# Antibody recognition of a bacterial antibiotic biosynthesis monooxygenase

The target is a bacterial antibiotic biosynthesis monooxygenase, or possibly one domain of it. The site is a largely helical surface where charged side chains lie among aliphatic and aromatic ones.

Target sequence: MSYGLQVTLEAKDGRQEDLAQFLRDSLTPVLGEPGTTTWYSYRITDSLFGIYDTFPDEAARDAHLSGEVATALQGAAGEFLAGPPTVRKVDIIAAKAAG

The binder is an antibody Fv, numbered sequentially along each chain.

Starting design: VH: EVKLEESGGGLVQPGRSMKLSCVASGFTFSHYFMNWVRQSPEKGLEWIAQIEVKPLNYETYYSDSVKGRFTISRDDSKSSVYLQMKNLRSEDMGIYYCTWRLFDKENWGQGTSVTVSS VL: DVVMTQTPLSLPVSLGDQASISCRSSQSLLRSYGNSSLHWYLQKPGQSPKLLIHRVSNRASGVPDRFSGSGSGTDFTLKISRVEAEDLGVYFCSQSLQETWTFGGGTKLELK

Predicted structure:
């Protein structure tokens, strides 16, 4: 019984590598979030990026949505975005974990 | 208070080896990518190597000037990052800093001096 | 590899002067996959470098507004509107890709 987020981010033209660097750097604050059980950031196309992450409960998911990465996206890192992120809350139906 | 303290520098002959250490405190070291940057009068500041964190399999990256001779490593249980330097050359002489960057923030150590002389 | 060239190598000033330091890249920093942030650092004697300006024009926390950065493409400038004694030292520009950084050779700001 896991809760998830699917996030889509589009970079402004000329800011693709700024957004990629932001997503790479975001691992550091995410590692400090005990309620974020998995977290992947990835590139889909040159300008289109995504985040997929999972949580044990809704409270942990809500805490992540108000965490350091989300705050940075609303602030200075939002300058890299062509528009607001698309955020979808997901209920995990099945998952395979390593080990 | 965030601190980075380098050690292990000194005088070394060309062709020999030296290992630098950097001990971190005041932050959760295991969550941060770590870098070595050196400074010399001739070349100024030069990025040397980076090591990522455990979830990224501790991947490493090197400048072309040191590839094959230098190895960056870390020990998260000791909050330490290392630079193993082999086959040292006179152009490797300088002050070596460990450093990290997170968004707009950076922290640098005080540096450790490496002198390569016969 | 991107080469960063700074001019002048030395900039003698009197306190209260305006100062201007140039940084040029060997390639445009506006290219798609080669595009990276341009930063400015100050290093005072006996200290490690400190970030002054990130991403061309954004002052780091605690940096006075007498510092400003500008430029695009291959040509970037750091200006100090009124030099104070604490501003003396060596200024470096840098550009970064994800895992790779390159620095300019430095400009020493010193008293006449």
């Amino acid at each position: 019984m896991s809760y998830g987020l699917q996030v889509t981010l589009e970079a402004k033209d000329g800011r693709q590598e700024d957004l990629a660097q932001f997503l790479r750097d975001s691992l550091t604050p995410v590692l400090g979030e005990p309620g974020t059980t998995t977290w992947y950031s990835y590139r889909i196309t040159d300008s289109l990026f995504g985040i997929y992450d999972t949580f044990p409960d809704e409270a942990a998911r809500d805490a992540h949505l108000s965490g350091e990465v989300a705050t940075a996206l609303q602030g200075a890192a939002g300058e890299f975005l062509a528009g607001p992120p698309t955020v979808r809350k997901v209920d995990i139906i099945a998952a395979k974990a390593a080990g | 208070e965030v601190k980075l303290e380098e050690s292990g520098g000194g005088l070394v002959q060309p062709g020999r080896s030296m290992k630098l250490s950097c001990v971190a405190s005041g932050f959760t070291f295991s969550h941060y990518f770590m870098n070595w940057v050196r400074q010399s009068p001739e070349k100024g500041l030069e990025w040397i190597a980076q090591i990522e964190v455990k979830p990224l399999n501790y991947e490493t990256y090197y400048s072309d000037s040191v590839k094959g001779r230098f190895t960056i490593s870390r020990d998260d249980s000791k909050s330490s990052v290392y630079l193993q330097m082999k086959n040292l050359r006179s152009e490797d002489m300088g002050i070596y800093y460990c450093t990290w960057r997170l968004f707009d923030k950076e922290n640098w150590g005080q540096g450790t001096s490496v002198t390569v002389s016969s | 590899d991107v080469v960063m060239t700074q001019t002048p190598l030395s900039l003698p000033v009197s306190l209260g002067d305006q100062a201007s330091i140039s940084c040029r890249s060997s390639q445009s920093l506006l290219r798609s996959y080669g595009n990276s942030s341009l930063h400015w650092y100050l290093q005072k004697p006996g200290q490690s470098p400190k970030l002054l300006i990130h991403r061309v024009s954004n002052r780091a926390s605690g940096v006075p507004d007498r510092f400003s950065g500008s430029g695009s493409g291959t040509d970037f400038t750091l200006k100090i509107s009124r030099v104070e004694a604490e501003d003396l030292g060596v200024y470096f520009c840098s550009q970064s890709l994800q895992e790779t950084w390159t620095f300019g050779g430095g400009t020493k700001l010193e008293l006449k």

Initially the heavy chain makes most of the contacts. Its Phe33, Gln50 and Glu52 surround target Arg24, its CDR-H1 and CDR-H2 loops cover target Leu27, Thr28 and Leu31, and its CDR-H3 lies across target Asp25 and Pro29. Nothing here was measured: every structure and binding effect is a computed prediction. Each mutant is made from the running best and compared with it.

## 1. Heavy-chain F33Y/F103R

This mutant is predicted to bind far more weakly. Heavy-chain Phe33 originally rests against target Arg24, while Phe103 in CDR-H3 covers target Phe22, Asp25, Ser26 and Pro29. The mutant cannot be placed reliably. A flexible, charged arginine may be a poor substitute for that ring, but the two mutations are not separated.

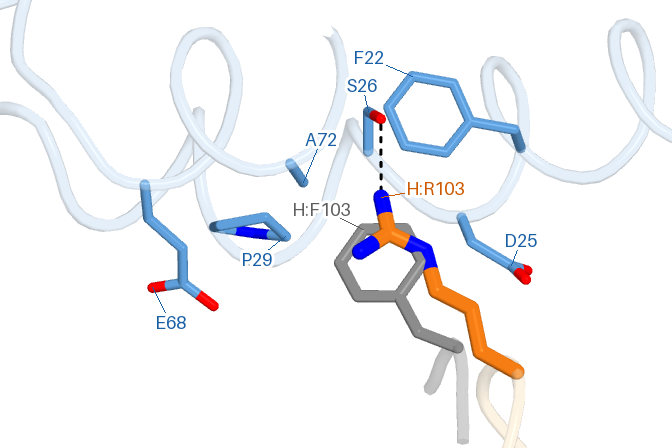
Heavy-chain F103R near target Phe22, Asp25, Ser26 and Pro29, with the old side chain gray, the new one orange and target residues blue. The close-ups each come from a single predicted structure, whose polar contacts are dashed; the text goes by what most predictions agree on, which may be fewer bonds.

## 2. Heavy-chain F103P

With F103P alone, predicted affinity is far lower, and no dependable binding geometry emerges. Proline lacks the reach of phenylalanine toward target Phe22 and Pro29. It also constrains the loop and has no amide hydrogen, which may matter where the backbone hydrogen-bonds to target Asp25.

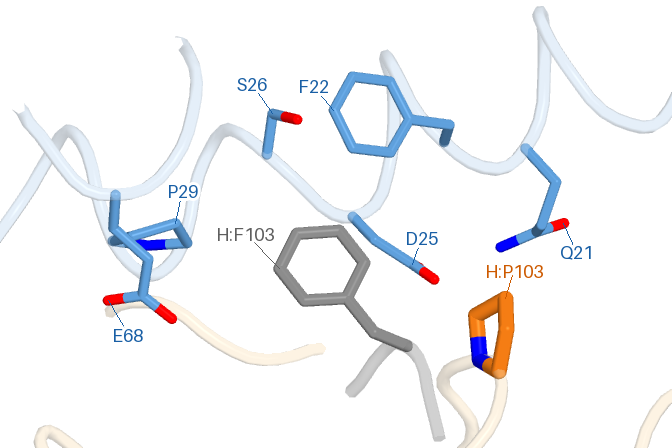
Heavy-chain F103P, laid onto the earlier pose, near target Phe22, Asp25 and Pro29.

## 3. Heavy-chain H31A/V53T

The modelled interaction gets much weaker with H31A/V53T. Heavy-chain His31 lies against target Thr28 and Leu31, with a backbone hydrogen bond to Thr28, and Val53 meets target Leu27. The mutant's position is uncertain. Removing a ring and adding a hydroxyl could each impair the fit to this mostly nonpolar patch.

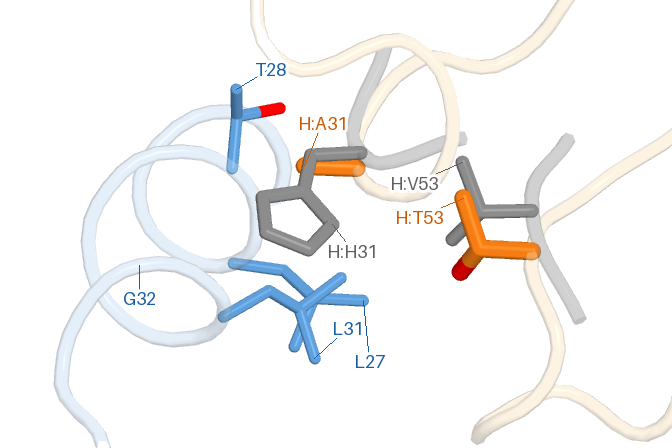
Heavy-chain H31A/V53T beside target Leu27, Thr28 and Leu31.

## 4. Light-chain S37W/L97Y

The S37W/L97Y mutant is predicted to bind more tightly and becomes the running best. Light-chain Ser37 in CDR-L1 only grazes target Asp18, whereas tryptophan spans Asp18, Gln21, Phe22 and Phe80. In CDR-L3, Leu97 scarcely reaches target Gln21, and its replacement leans on Glu17.

Elsewhere, light-chain Ser36 gains a hydrogen bond to target Arg15, and light-chain Arg55 a salt bridge to target Glu79. The indole plausibly fills vacant space beside the target's aromatic rings, although either mutation may contribute.

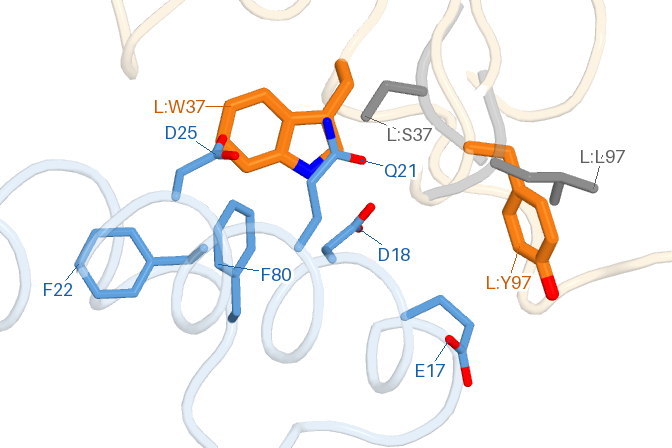
Light-chain S37W/L97Y with target Glu17, Asp18, Gln21, Phe22 and Phe80.

## 5. Heavy-chain F103H/light-chain S32N

Predicted affinity falls steeply for this pair, and the complex is poorly defined. Histidine keeps a ring at heavy-chain 103, but a smaller, more polar one that may suit target Phe22 and Pro29 less well. Light-chain Ser32 is only marginally in contact with target Gly14 and Glu17, though an effect of its replacement cannot be excluded.

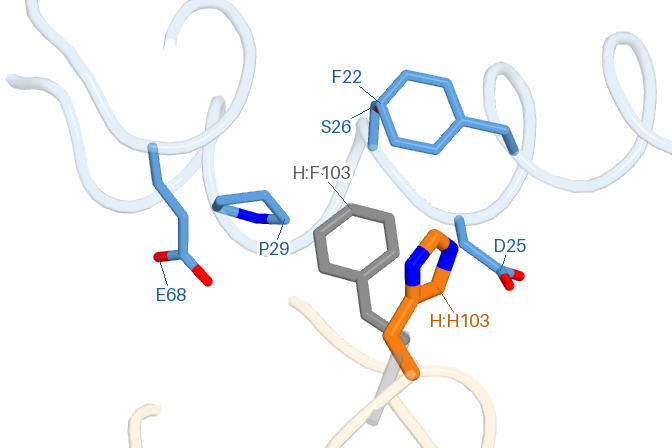
Heavy-chain F103H, laid onto the earlier pose, near target Phe22, Ser26 and Pro29.

## 6. Heavy-chain P55V/light-chain N35P

Exchanging these residues gives a mutant predicted to bind much more weakly. Heavy-chain Pro55 sits against target Leu31, and light-chain Asn35 skims target Arg15 and Asp18. No trustworthy arrangement is found for the mutant. One loop loses a proline and another gains one, so altered loop shape is a possible cause.

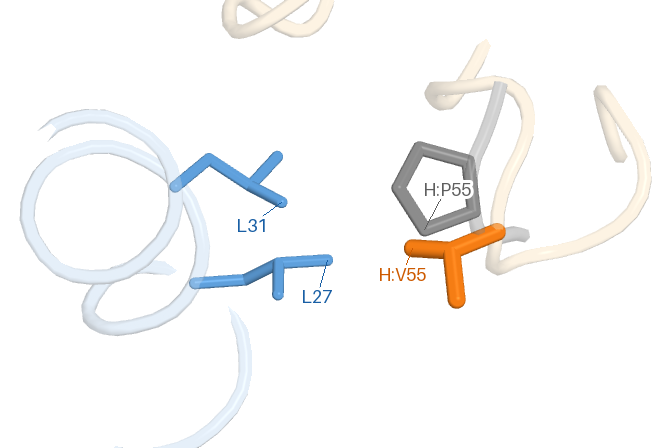
Heavy-chain P55V beside target Leu27 and Leu31.

## 7. Heavy-chain L102Q/light-chain W37T

Here the modelled interaction gets far weaker, and the antibody has no well-defined position. Heavy-chain Leu102 covers target Asp25, Thr28 and Pro29, while light-chain Trp37 reaches target Phe22 and Phe80. Glutamine is more polar than leucine and threonine far smaller than tryptophan, so both chains probably lose nonpolar contact.

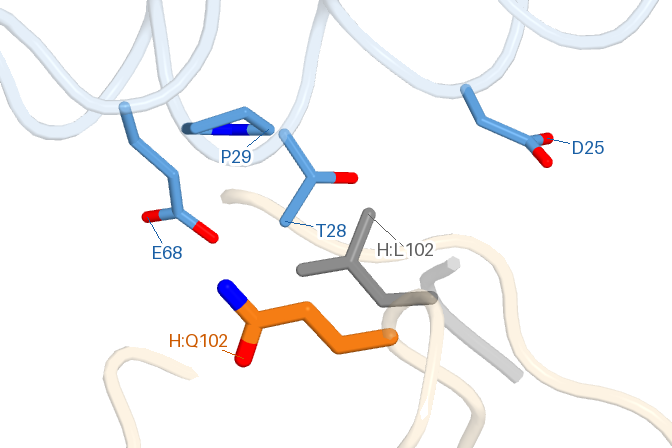
Heavy-chain L102Q, laid onto the earlier pose, near target Asp25, Thr28 and Pro29.

## 8. Heavy-chain F33Y/light-chain S32Y

Predicted affinity is lower with these two tyrosines. Heavy-chain Tyr33 stays against target Arg24 and hydrogen-bonds to its backbone, but gives up the contact Phe33 makes with target Leu27. Light-chain Tyr32 merely brushes target Glu17.

In CDR-H3, Phe103 regains a backbone hydrogen bond to target Asp25, while Leu102 loses target Pro29. The added hydrogen bonds apparently do not repay the lost nonpolar contacts.

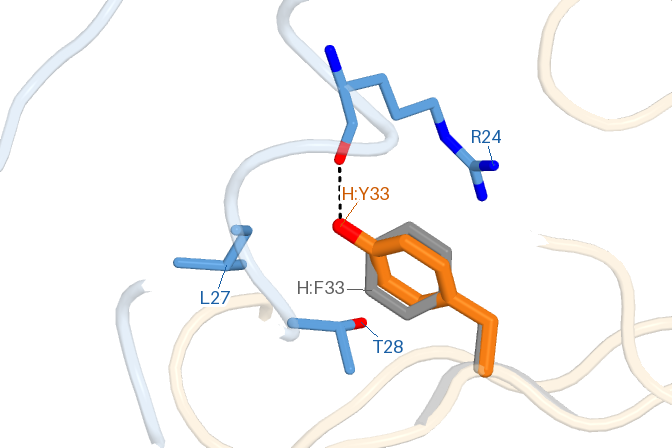
Heavy-chain F33Y with target Arg24, Leu27 and Thr28.

## 9. Heavy-chain E52Q/light-chain W37R

This combination is predicted to bind far more weakly. At heavy-chain 52, the salt bridge to target Arg24 becomes a neutral hydrogen bond. Heavy-chain Gln50 loses its bond to that arginine, although Glu59 and Leu56 of the same chain now engage it.

Light-chain Arg37 forms a salt bridge with target Asp25 but abandons the tryptophan's contacts, including Phe22 and Phe80. New charge pairs, which must compete with water, seem not to make up for what is removed.

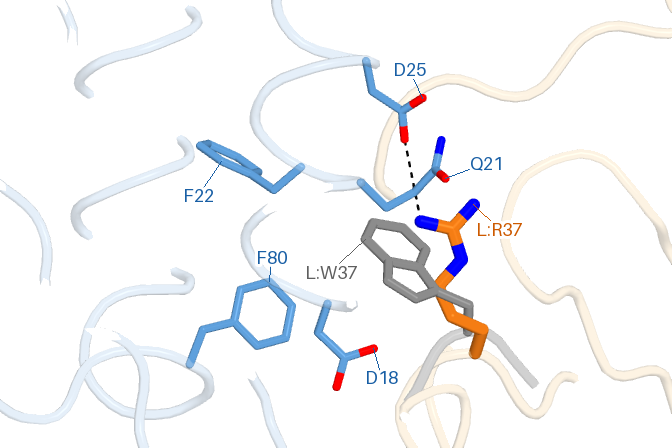
Light-chain W37R with target Asp18, Gln21, Phe22, Asp25 and Phe80.

## 10. Light-chain W37Y

W37Y on its own makes the modelled interaction much weaker. Tyrosine retains target Gln21 but loses Asp18, Phe22 and Phe80. Neighbouring light-chain Ser36 also loses its hydrogen bond to target Arg15, while light-chain Tyr33 picks up target Gln16. This isolated change suggests that the position needs the breadth of the indole, and that aromatic character alone is insufficient.

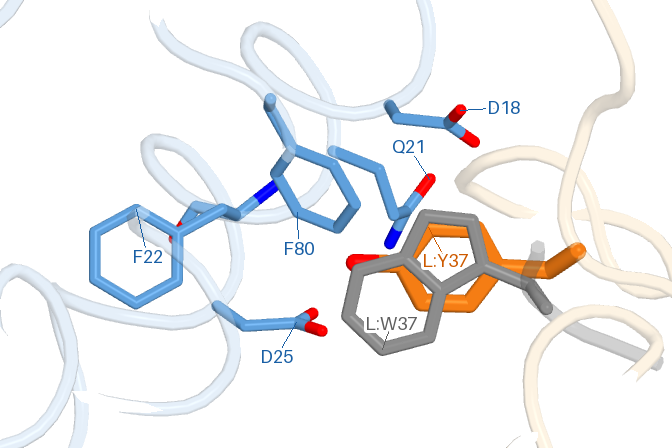
Light-chain W37Y with target Asp18, Gln21, Phe22 and Phe80.

## 11. Heavy-chain L102P/light-chain S36N

For this mutant, predicted affinity is far lower and the binding mode is unresolved. Proline replaces the leucine lying over target Thr28 and Pro29 and may distort CDR-H3. Light-chain Ser36 hydrogen-bonds to target Arg15 and Asp18 and touches Phe80, an arrangement that the larger asparagine may not reproduce.

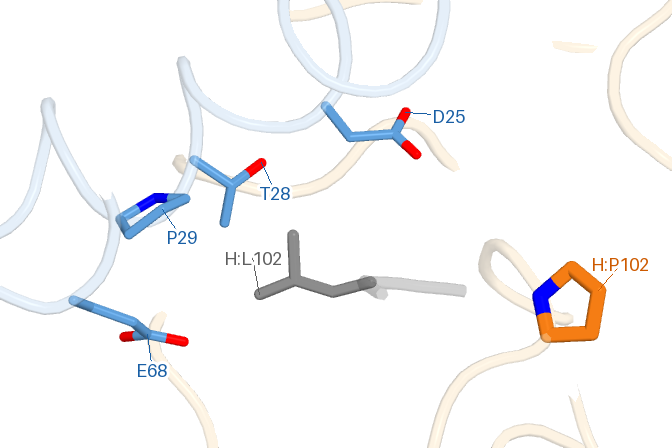
Heavy-chain L102P, laid onto the earlier pose, near target Asp25, Thr28 and Pro29.

## 12. Light-chain R31K

R31K leaves predicted affinity essentially unchanged, and the running best keeps its arginine. Both side chains are positive and only graze target Gly14, with lysine also approaching Glu17. Light-chain Gln98 gains contact with target Arg24, while the contact of light-chain Trp37 with target Phe80 and the salt bridge from light-chain Arg55 to target Glu79 disappear. A conservative exchange at the rim appears to be tolerated.

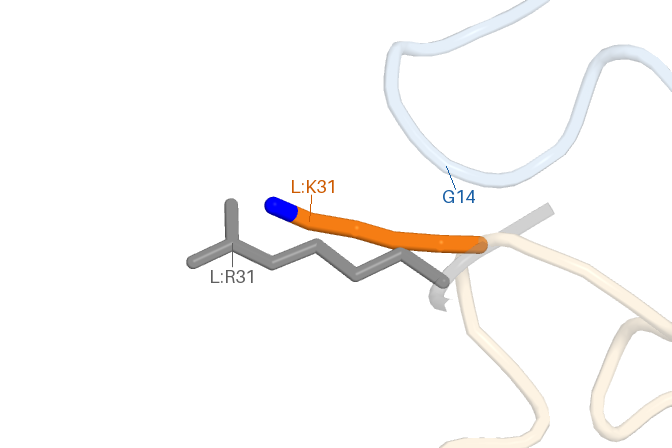
Light-chain R31K near target Gly14.

## 13. Heavy-chain E52K/light-chain S36A

The E52K/S36A mutant is predicted to bind much more weakly, and its orientation cannot be established. Lysine puts a positive charge where heavy-chain Glu52 pairs with target Arg24. Alanine removes the light-chain hydroxyl beside target Arg15 and Asp18. Repulsion and lost hydrogen bonding are both plausible causes.

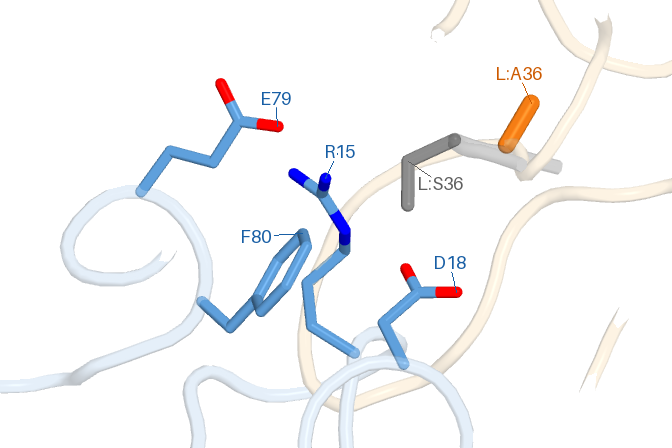
Light-chain S36A, laid onto the earlier pose, near target Arg15, Asp18 and Phe80.

## 14. Heavy-chain F103Y

The modelled interaction gets stronger with F103Y, which joins the running best. Tyrosine preserves the contacts with target Phe22, Asp25, Ser26 and Pro29, extends to Ala72 and hydrogen-bonds to Ser26. Light-chain Tyr97 meanwhile loses target Glu17. Unlike arginine, proline or histidine, tyrosine keeps the whole benzene ring, so it probably adds a polar bond without sacrificing the existing fit.

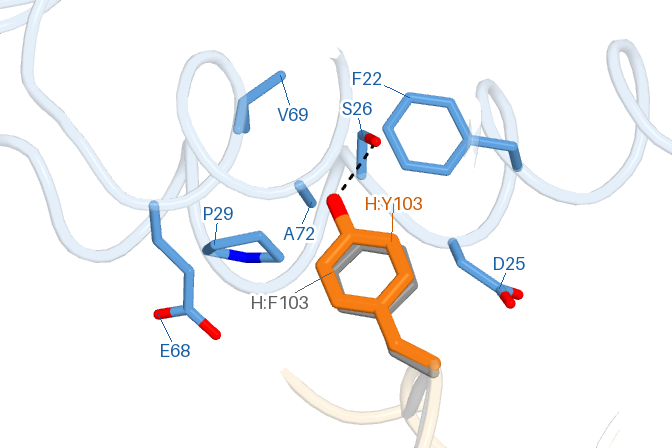
Heavy-chain F103Y with target Phe22, Asp25, Ser26, Pro29 and Ala72.

## 15. Heavy-chain F33Y/V53M

Predicted affinity drops sharply with F33Y/V53M. Heavy-chain Tyr33 again hydrogen-bonds to the backbone of target Arg24, this time losing the ring's close contact with it. Met53 lies against target Leu27 and Leu31, which valine now only skims. The contacts do not readily explain so large a loss. Every mutant containing F33Y has lower predicted affinity, but none carries it alone.

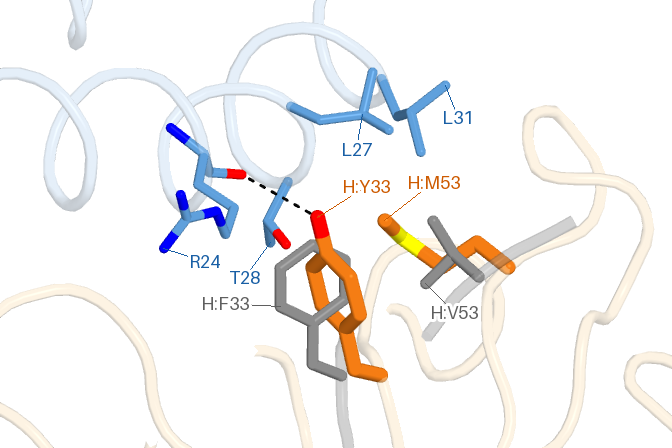
Heavy-chain F33Y/V53M with target Arg24, Leu27, Thr28 and Leu31.

## 16. Heavy-chain Y103A/light-chain R55P

With these mutations the modelled interaction becomes far weaker, and no convincing complex results. Alanine strips heavy-chain 103 of its ring and the hydroxyl beside target Ser26. Light-chain Arg55 has only glancing contact with target Ala76, Glu79 and Phe80. Loss of the tyrosine is the likelier cause, although proline could also disturb CDR-L2.

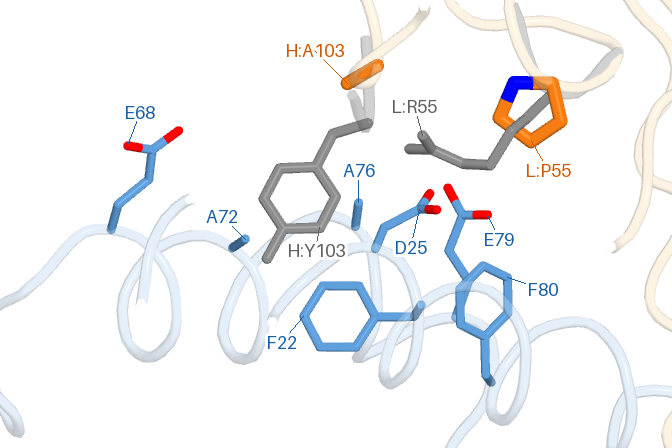
Heavy-chain Y103A/light-chain R55P, laid onto the earlier pose, near target Phe22, Asp25, Ala72, Glu79 and Phe80.

## 17. Heavy-chain F33E/light-chain R31N

This pair is predicted to bind far more weakly, with no secure placement on the target. Glutamate might complement the charge of target Arg24, but it removes the ring resting against that residue and adds an acid near heavy-chain Glu52. Light-chain R31N also removes a positive charge at the edge of target Asp13, Gly14 and Gln16. Either change may be responsible.

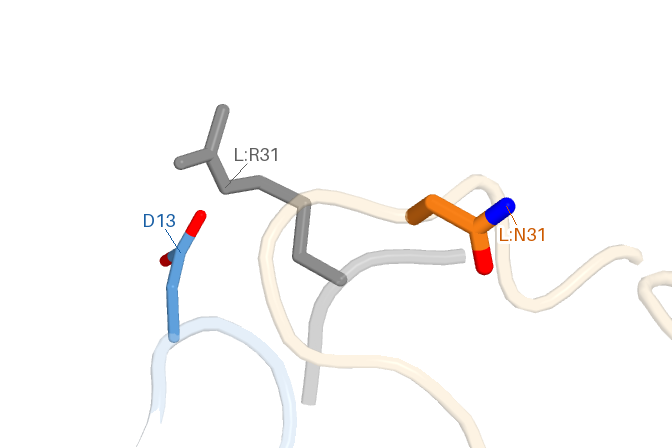
Light-chain R31N near target Asp13.

## 18. Heavy-chain V53P/light-chain E99Y

Predicted affinity is higher for V53P/E99Y, and both mutations are kept. Heavy-chain Pro53 settles against target Leu31, which valine hardly reaches, and may stiffen CDR-H2. Light-chain Glu99 makes only slight contact with target Arg24, whereas tyrosine lies against both Gln21 and Arg24. Each mutation firms up a loose contact, so neither can take sole credit.

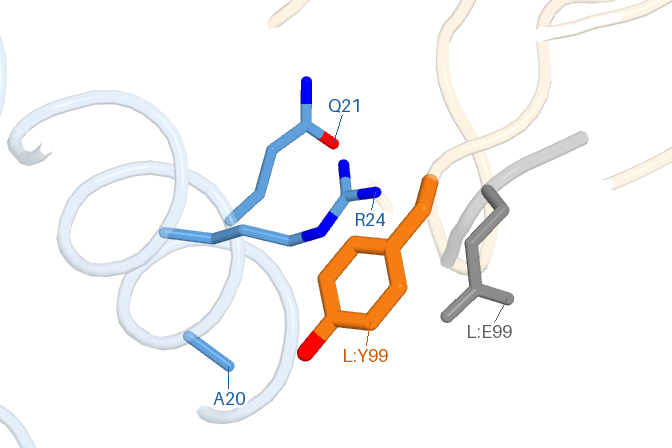
Light-chain E99Y with target Ala20, Gln21 and Arg24.

## What the target wants from a binder

The best design overall combines heavy-chain V53P/F103Y with light-chain S37W/L97Y/E99Y. Its interface is modelled with confidence, and it is predicted to bind far more tightly than the starting design.

Final design: VH: EVKLEESGGGLVQPGRSMKLSCVASGFTFSHYFMNWVRQSPEKGLEWIAQIEPKPLNYETYYSDSVKGRFTISRDDSKSSVYLQMKNLRSEDMGIYYCTWRLYDKENWGQGTSVTVSS VL: DVVMTQTPLSLPVSLGDQASISCRSSQSLLRSYGNSWLHWYLQKPGQSPKLLIHRVSNRASGVPDRFSGSGSGTDFTLKISRVEAEDLGVYFCSQSYQYTWTFGGGTKLELK

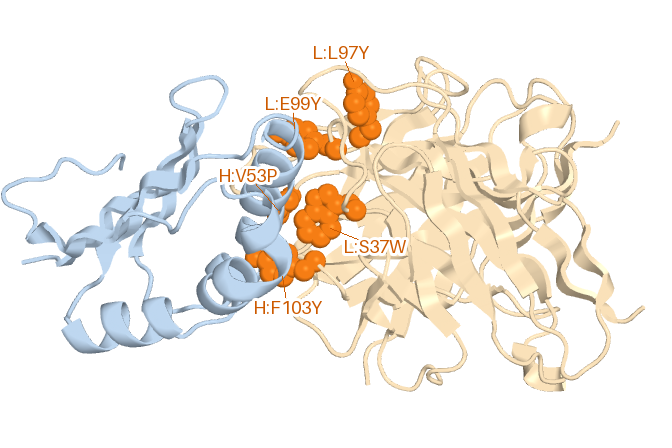
The final complex, with the target pale blue, the binder pale orange and side chains that differ from the start as orange spheres.

The predictions favor large aromatic side chains on both chains around target Phe22. The clearest evidence, from single mutations, supports tyrosine at heavy-chain 103, where it also bonds to target Ser26, and tryptophan at light-chain 37, where it reaches target Phe80.

Around target Arg24, they favor keeping heavy-chain Phe33, Gln50 and the acidic Glu52, joined by light-chain Tyr99. The patch from target Leu27 to Leu31 appears to suit heavy-chain His31 and the nonpolar Pro53, Pro55, Leu56 and Leu102. Light-chain Ser36 supplies a small hydrogen-bonding group for target Arg15 and Asp18. These preferences are less certain, since they rest on paired mutations or on contacts alone.

The predictions argue against shrinking the two main aromatic residues or replacing them with charged ones, against a positive charge facing target Arg24, and against proline at heavy-chain 102 or 103. An added hydrogen bond or salt bridge appears most useful when the surrounding close fit survives.